User: The target is a DUF6173 family protein from Methylorubrum.

Target sequence: MQFISSNYNKSEVKEQTDISRESHEQKKSSDENAASKHTFIALINAVRIFELSLDHMHEIGAYFVSDAGGRTFHVRRISQSGSLIIFEGMFDGHPIHLVKHHTQVNIALIALPKINTEPARIGFVAGD

Starting binder: MSKKMENLLDMFYVQGQLFMSEEEAEKRKEAMRKRVEKAGISPYETLQLILKEMDEVMEENEQ

Predicted structure:
Amino acid sequence: MQFISSNYNKSEVKEQTDISRESHEQKKSSDENAASKHTFIALINAVRIFELSLDHMHEIGAYFVSDAGGRTFHVRRISQSGSLIIFEGMFDGHPIHLVKHHTQVNIALIALPKINTEPARIGFVAGD
Amino acid sequence: MSKKMENLLDMFYVQGQLFMSEEEAEKRKEAMRKRVEKAGISPYETLQLILKEMDEVMEENEQ
């Protein structure tokens, strides 16, 4: 019958809600920062494991699926900047930066023929 | 030392920077280099060591 007491006023609900929201945002921010670092570490691990399997004629490219067909580019550097993971490389002779939130790093690593005399191996730059 | 090994040591350095100063990460990298050279272990074995040590660092940092 009674679901909510009529004596449960808005100021008490608002105060409780405000405290809960503030605490939730602090926990969410802390969890997201830790998750970003974990994603970056996992990505470094995946890249180096893949590179150990490559011969001297091949280097890593990244395949990003954002529409039909997808596209690849030769990756040169991967960095972390706060919540972002940034893939820097060369697409058909042009510089490209693929900027992704750490929760959206859904790319495939692919072995591509090297462009230059020596195959590129990815550099990593740690951020904040 | 091979290019594969140098890339693994660089990996170890960069991952360390997420949790410690650049000076400390560099010292850990050089300690790992000496350990690998003394033991004569392969790049694959070195990768396993790095994965293990970084798991431990991440667990400690999350406490």
């Amino acid at each position: 019958m009674q679901f909510i007491s009529s004596n449960y006023n808005k100021s008490e609900v608002k105060e409780q809600t405000d405290i809960s929201r503030e605490s939730h945002e602090q926990k969410k921010s802390s969890d997201e920062n830790a998750a970003s670092k974990h994603t970056f570490i996992a990505l470094i691990n995946a890249v180096r494991i893949f590179e150990l399997s490559l011969d001297h004629m091949h280097e890593i490219g990244a395949y990003f699926v954002s529409d039909a067909g997808g596209r690849t580019f030769h990756v040169r550097r991967i960095s972390q900047s706060g919540s972002l993971i940034i893939f820097e490389g060369m697409f058909d002779g042009h510089p490209i930066h693929l900027v992704k939130h750490h929760t959206q790093v859904n790319i495939a690593l692919i072995a591509l023929p090297k462009i230059n005399t020596e195959p590129a191996r990815i550099g990593f730059v740690a951020g904040d | 030392m091979s290019k594969k090994m140098e890339n693994l040591l660089d990996m170890f350095y960069v991952q360390g920077q997420l949790f410690m100063s650049e000076e400390e990460a560099e010292k850990r990298k050089e300690a790992m280099r000496k350990r690998v050279e003394k033991a004569g272990i392969s790049p694959y074995e070195t990768l396993q060591l790095i994965l293990k040590e970084m798991d431990e660092v991440m667990e400690e940092n999350e406490q």

All structures and outcomes here are predictions from a structural model, unverified by measurement. What happens in the first trial, with M11D and Y44K?

Model: The modelled interface deteriorates. Met11, in binder helix 1, packs against target Ile44, Asn45 and Arg48, while Tyr44, in binder helix 3, grazes target Leu52. The variant has no reliable pose. Burying aspartate's charge could be costly, but this trial cannot separate the mutations.

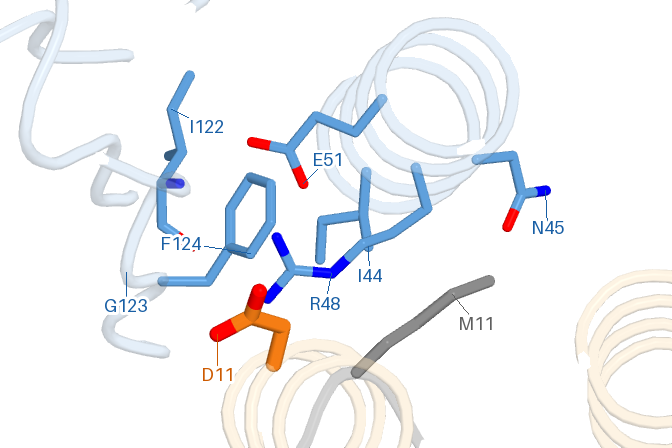
M11D overlaid on the parent's pose near target Ile44, Asn45 and Arg48, with the old side chain gray, the new orange and target residues blue. Each close-up shows one of several predicted models, with close polar atoms joined by dashes; the discussion ignores those that don't recur across predictions.

User: What about N7D with Q15M?

Model: The pair is inferior by the score. In helix 1, binder Asn7 hydrogen-bonds through its backbone to target Arg48. Binder Gln15 packs against target Ile41 and Ile44, and hydrogen-bonds to Asn45 and the Ile41 backbone. Methionine lacks glutamine's amide, which may be why no dependable pose emerges, though N7D could contribute.

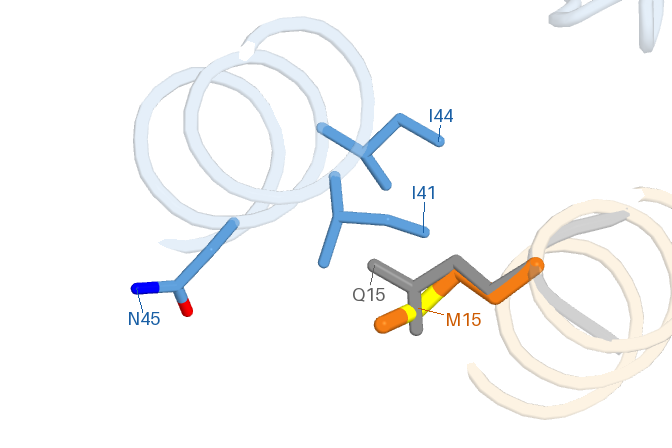
Q15M beside target Ile41, Ile44 and Asn45.

User: And K3Q with M54V?

Model: The modelled interface improves greatly, and this becomes the parent. Binder position 3 has no steady target contact either way. In helix 3, Val54 brushes target Ile41, where Met54 made no lasting contact. Binder Lys4 and Leu18 lose their hydrogen bonds to target Leu52 and Lys37, respectively. These contacts don't explain the gain, and neither mutation can be credited alone.

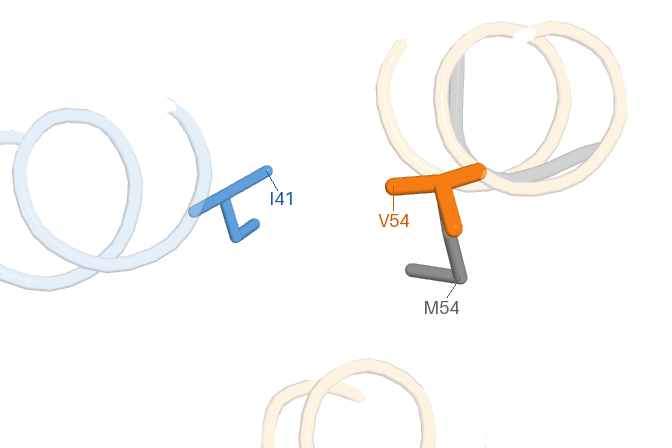
M54V beside target Ile41.

User: How do V14G and E62F fare?

Model: They are predicted to be strongly deleterious. Binder Val14 packs against target Phe124 and Ala126, and binder Glu62 against target His38; the variant cannot be placed with confidence. Glycine removes a hydrophobic side chain and tends to destabilize helices, but the bulky phenylalanine may also matter.

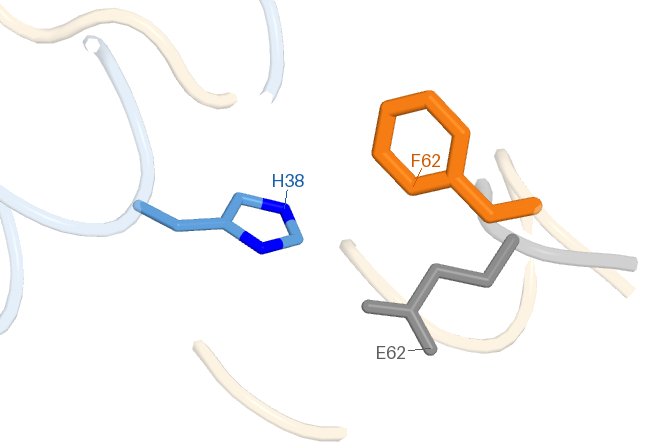
E62F overlaid on the parent's pose near target His38.

User: What does Q15M do alone?

Model: It is far inferior by the score, and no reliable pose remains. Methionine is roughly glutamine's size, so the likely problem is losing the hydrogen bonds to target Asn45 and the Ile41 backbone.

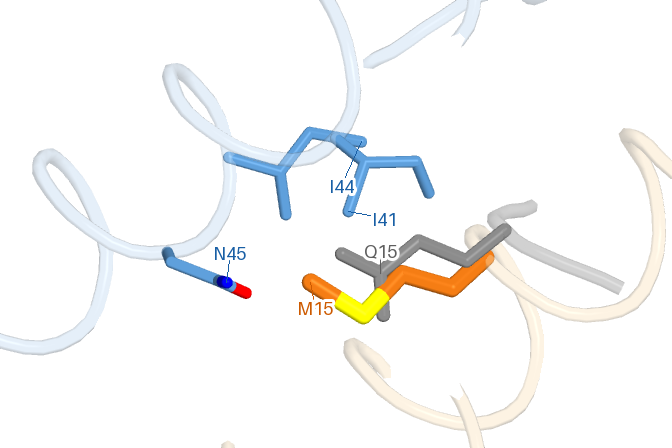
Q15M with target Ile41, Ile44 and Asn45.

User: And Q15R with M58T?

Model: The modelled interface deteriorates sharply, leaving the pose uncertain. Arginine can donate hydrogen bonds, but is longer than binder Gln15 and charged. Threonine may be too short to reach target His38 and Ile41 as binder Met58 does from helix 3. Either could be responsible.

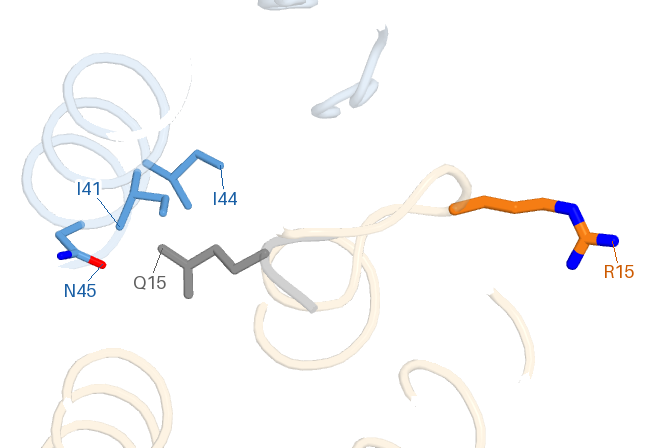
Q15R overlaid on the parent's pose near target Ile41, Ile44 and Asn45.

User: What comes of L51M?

Model: It is predicted to be beneficial and is carried into the parent. Like leucine, binder Met51 packs against target Asn45 from helix 3. Elsewhere, binder Leu18 regains its backbone hydrogen bond to target Lys37, Val54 packs against target Ile41, and Glu62 hydrogen-bonds to target His38. The flexible, unbranched methionine may let the helices settle closer.

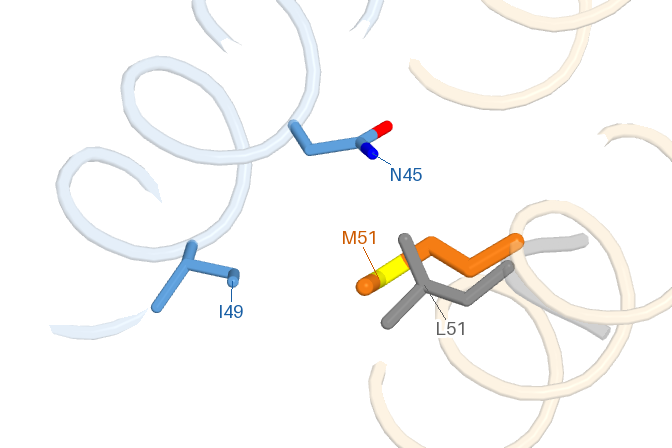
L51M beside target Asn45 and Ile49.

User: What about M11D by itself?

Model: By the score it is far inferior. Binder Met11 covers target Ile44, Asn45 and Arg48, whereas aspartate yields no trustworthy pose. Despite the nearby arginine, this spot apparently needs nonpolar reach more than a complementary charge.

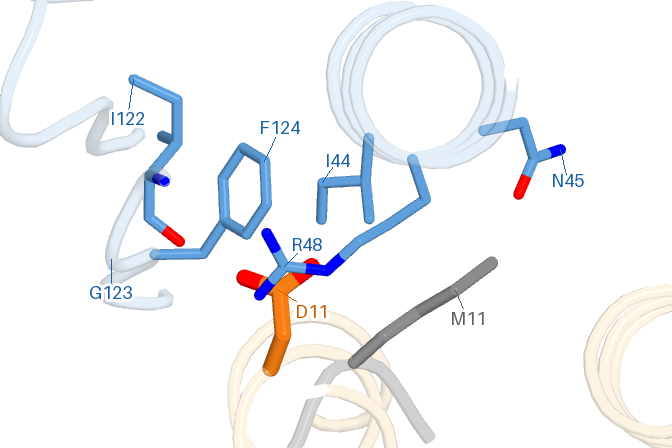
M11D overlaid on the parent's pose near target Ile44, Asn45 and Arg48.

User: And L8Y?

Model: A strongly deleterious effect is predicted. Leu8, in binder helix 1, rests against target Arg48. With tyrosine the pose is unresolved, perhaps because its rigid ring cannot fit there.

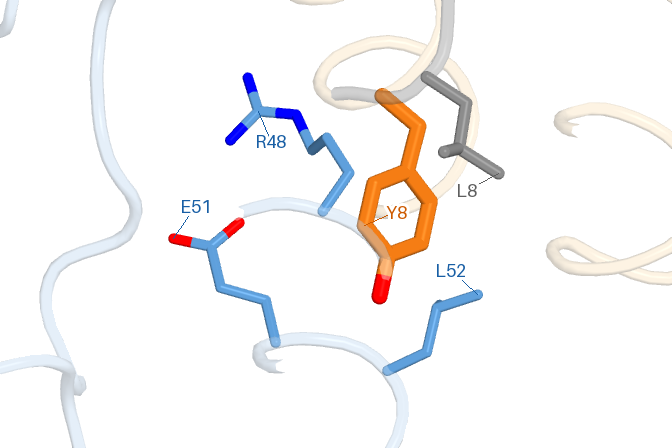
L8Y overlaid on the parent's pose near target Arg48, Glu51 and Leu52.

User: How does Q15M fare in the parent carrying Met51?

Model: The modelled interface again deteriorates greatly, with no convincing pose. Met51 apparently cannot compensate for losing the glutamine's hydrogen bonds to target Ile41 and Asn45.

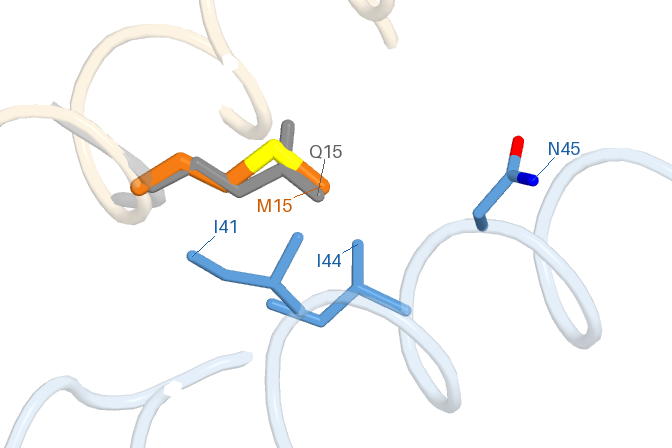
Q15M near target Ile41, Ile44 and Asn45.

User: What does L8M do?

Model: It is predicted to be neutral, so the parent stays. Binder Met8 still packs against target Arg48 and also reaches Leu52. Binder Tyr44 gains packing on that leucine, while Lys4 and Leu47 lose theirs, and Glu62 stops packing against target His38. The changes seem to cancel, suggesting that position 8 accepts a flexible chain more readily than a ring.

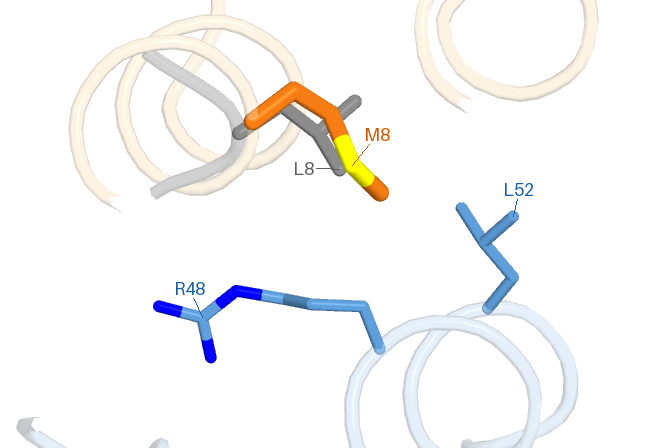
L8M beside target Arg48 and Leu52.

User: And Y44K alone?

Model: The score is essentially unchanged, and the mutation is not kept. Tyrosine and lysine at binder position 44 both just graze target Leu52. This suggests that M11D caused the first trial's decline, although the parent differed.

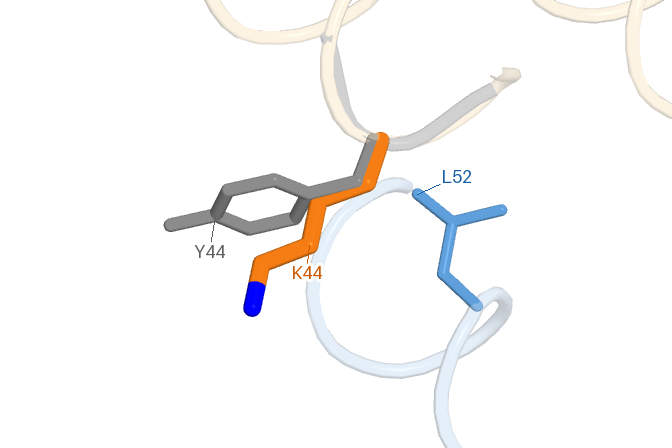
Y44K beside target Leu52.

User: What happens with Q15F?

Model: The variant is far inferior by the score and has no dependable pose. Although target Ile41 and Ile44 are hydrophobic, phenylalanine adds bulk and cannot reproduce binder Gln15's hydrogen bonds, which probably outweighs any extra packing.

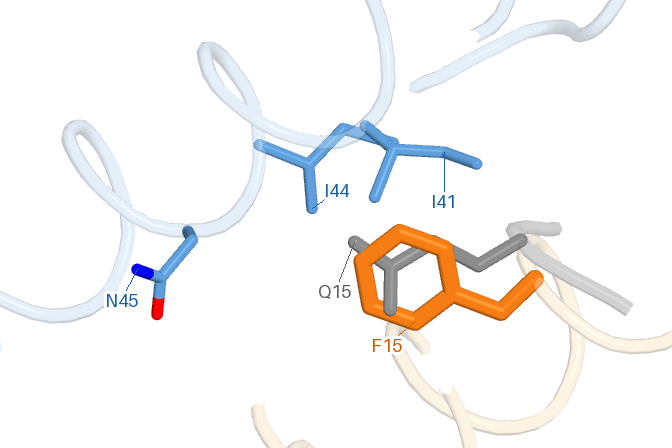
Q15F beside target Ile41, Ile44 and Asn45.

User: What about N7D and Q15M in the current parent?

Model: Together they are predicted to be strongly deleterious. Binder Asp7 keeps the backbone hydrogen bond to target Arg48. Binder Met15 still packs against target Ile41 and Ile44 but loses the glutamine's hydrogen bonds, and binder Met11 slips off target Asn45. Binder Lys4 regains its bond to the target's Leu52 backbone. Since Q15M alone is very damaging, it could account for the decline.

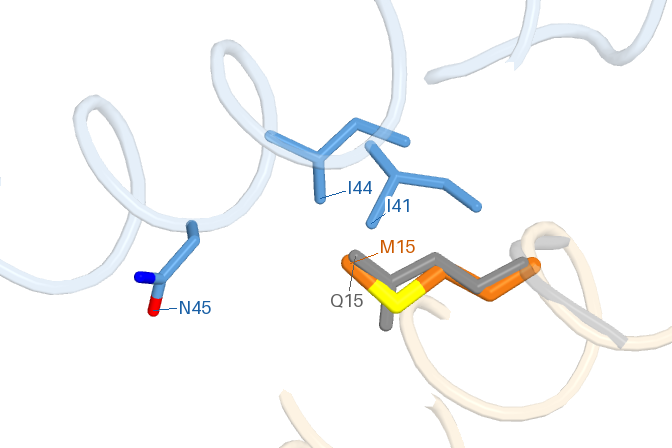
Q15M alongside target Ile41, Ile44 and Asn45.

User: And K4L with L47F?

Model: The modelled interface deteriorates markedly. Binder Leu4 packs against target Leu52, as lysine did. In helix 3, binder Phe47 keeps leucine's contacts with target Arg48, Ile49 and Leu52 and adds Asn45. Binder Asp10 gains a salt bridge to target Arg48 and Tyr44 reaches target Ile49, while Leu8 leaves the arginine. The contacts don't explain so large a drop or single out either mutation.

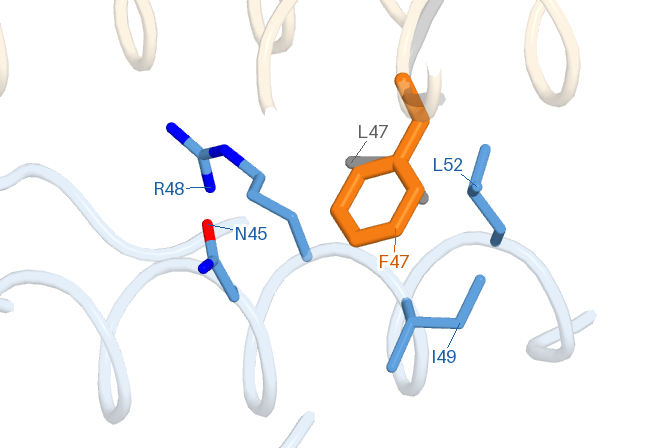
L47F among target Asn45, Arg48, Ile49 and Leu52.

User: How about M11N with M58N?

Model: This pair is far inferior by the score, with no reliable pose. Binder Met11 covers target Ile44, Asn45 and Arg48, and binder Met58 covers target His38 and Ile41. Short, polar asparagines probably cannot replace that packing, though each one's share is unknown.

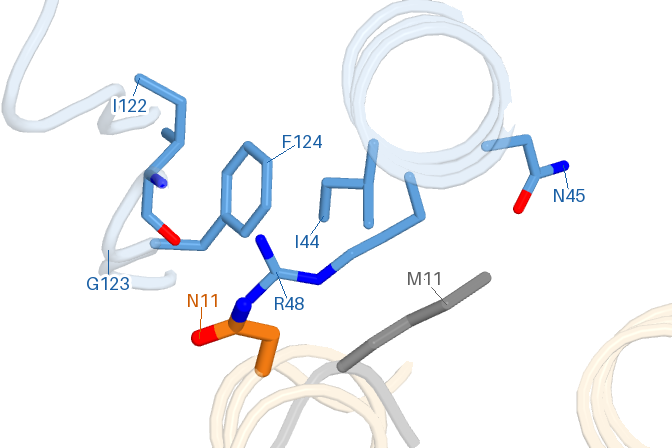
M11N overlaid on the parent's pose near target Ile44, Asn45 and Arg48.

User: And V14Y?

Model: It is predicted to be deleterious. Binder Val14 nestles against target Phe40, Phe124 and Ala126, while tyrosine retains only Phe124. Binder Lys4 regains its hydrogen bond to the target's Leu52 backbone, but the ring seems too large for valine's niche.

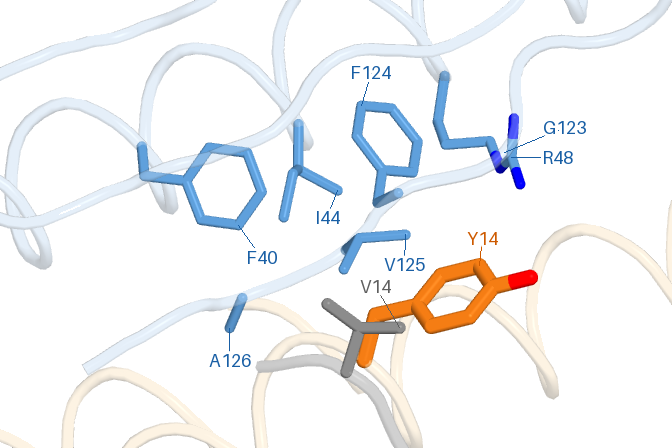
V14Y near target Phe40, Phe124 and Ala126.

User: Which design is best overall, and what does this target want?

Model: The best carries K3Q, M54V and L51M. It is far superior to the start by the score, and its interface is predicted with confidence.

Final binder: MSQKMENLLDMFYVQGQLFMSEEEAEKRKEAMRKRVEKAGISPYETLQLIMKEVDEVMEENEQ

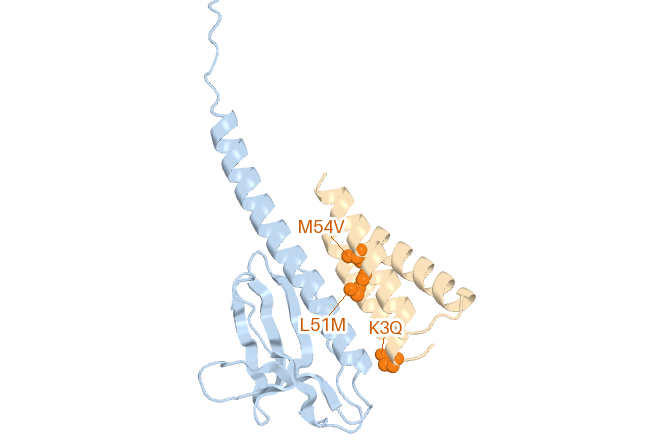
The final complex, with the target pale blue, the binder pale orange and the side chains that differ from the start as orange spheres.

The predictions favor a largely hydrophobic binder face against the target's helical surface from Lys37 to Leu52, with a polar anchor. That anchor is binder Gln15, whose amide bonds to target Asn45 and the Ile41 backbone. Around it in helix 1, they favor a long nonpolar Met11, a compact Val14 against target Phe40, Phe124 and Ala126, and leucine or methionine at position 8 against target Arg48. Binder Leu18 and Phe19 also cover target Ile41, but are never varied.

In binder helix 3, the predictions favor methionine over leucine at position 51, against target Asn45. Binder Leu47 packs near target Leu52, while Val54, Met58 and Glu62 cover target Ile41 and His38; these four are varied only in pairs with other mutations, so their individual needs are less certain. Binder position 44 accepts tyrosine or lysine.

The predictions argue against replacing binder Gln15, putting aspartate or probably other short polar residues at position 11, and placing tyrosine at position 8 or 14.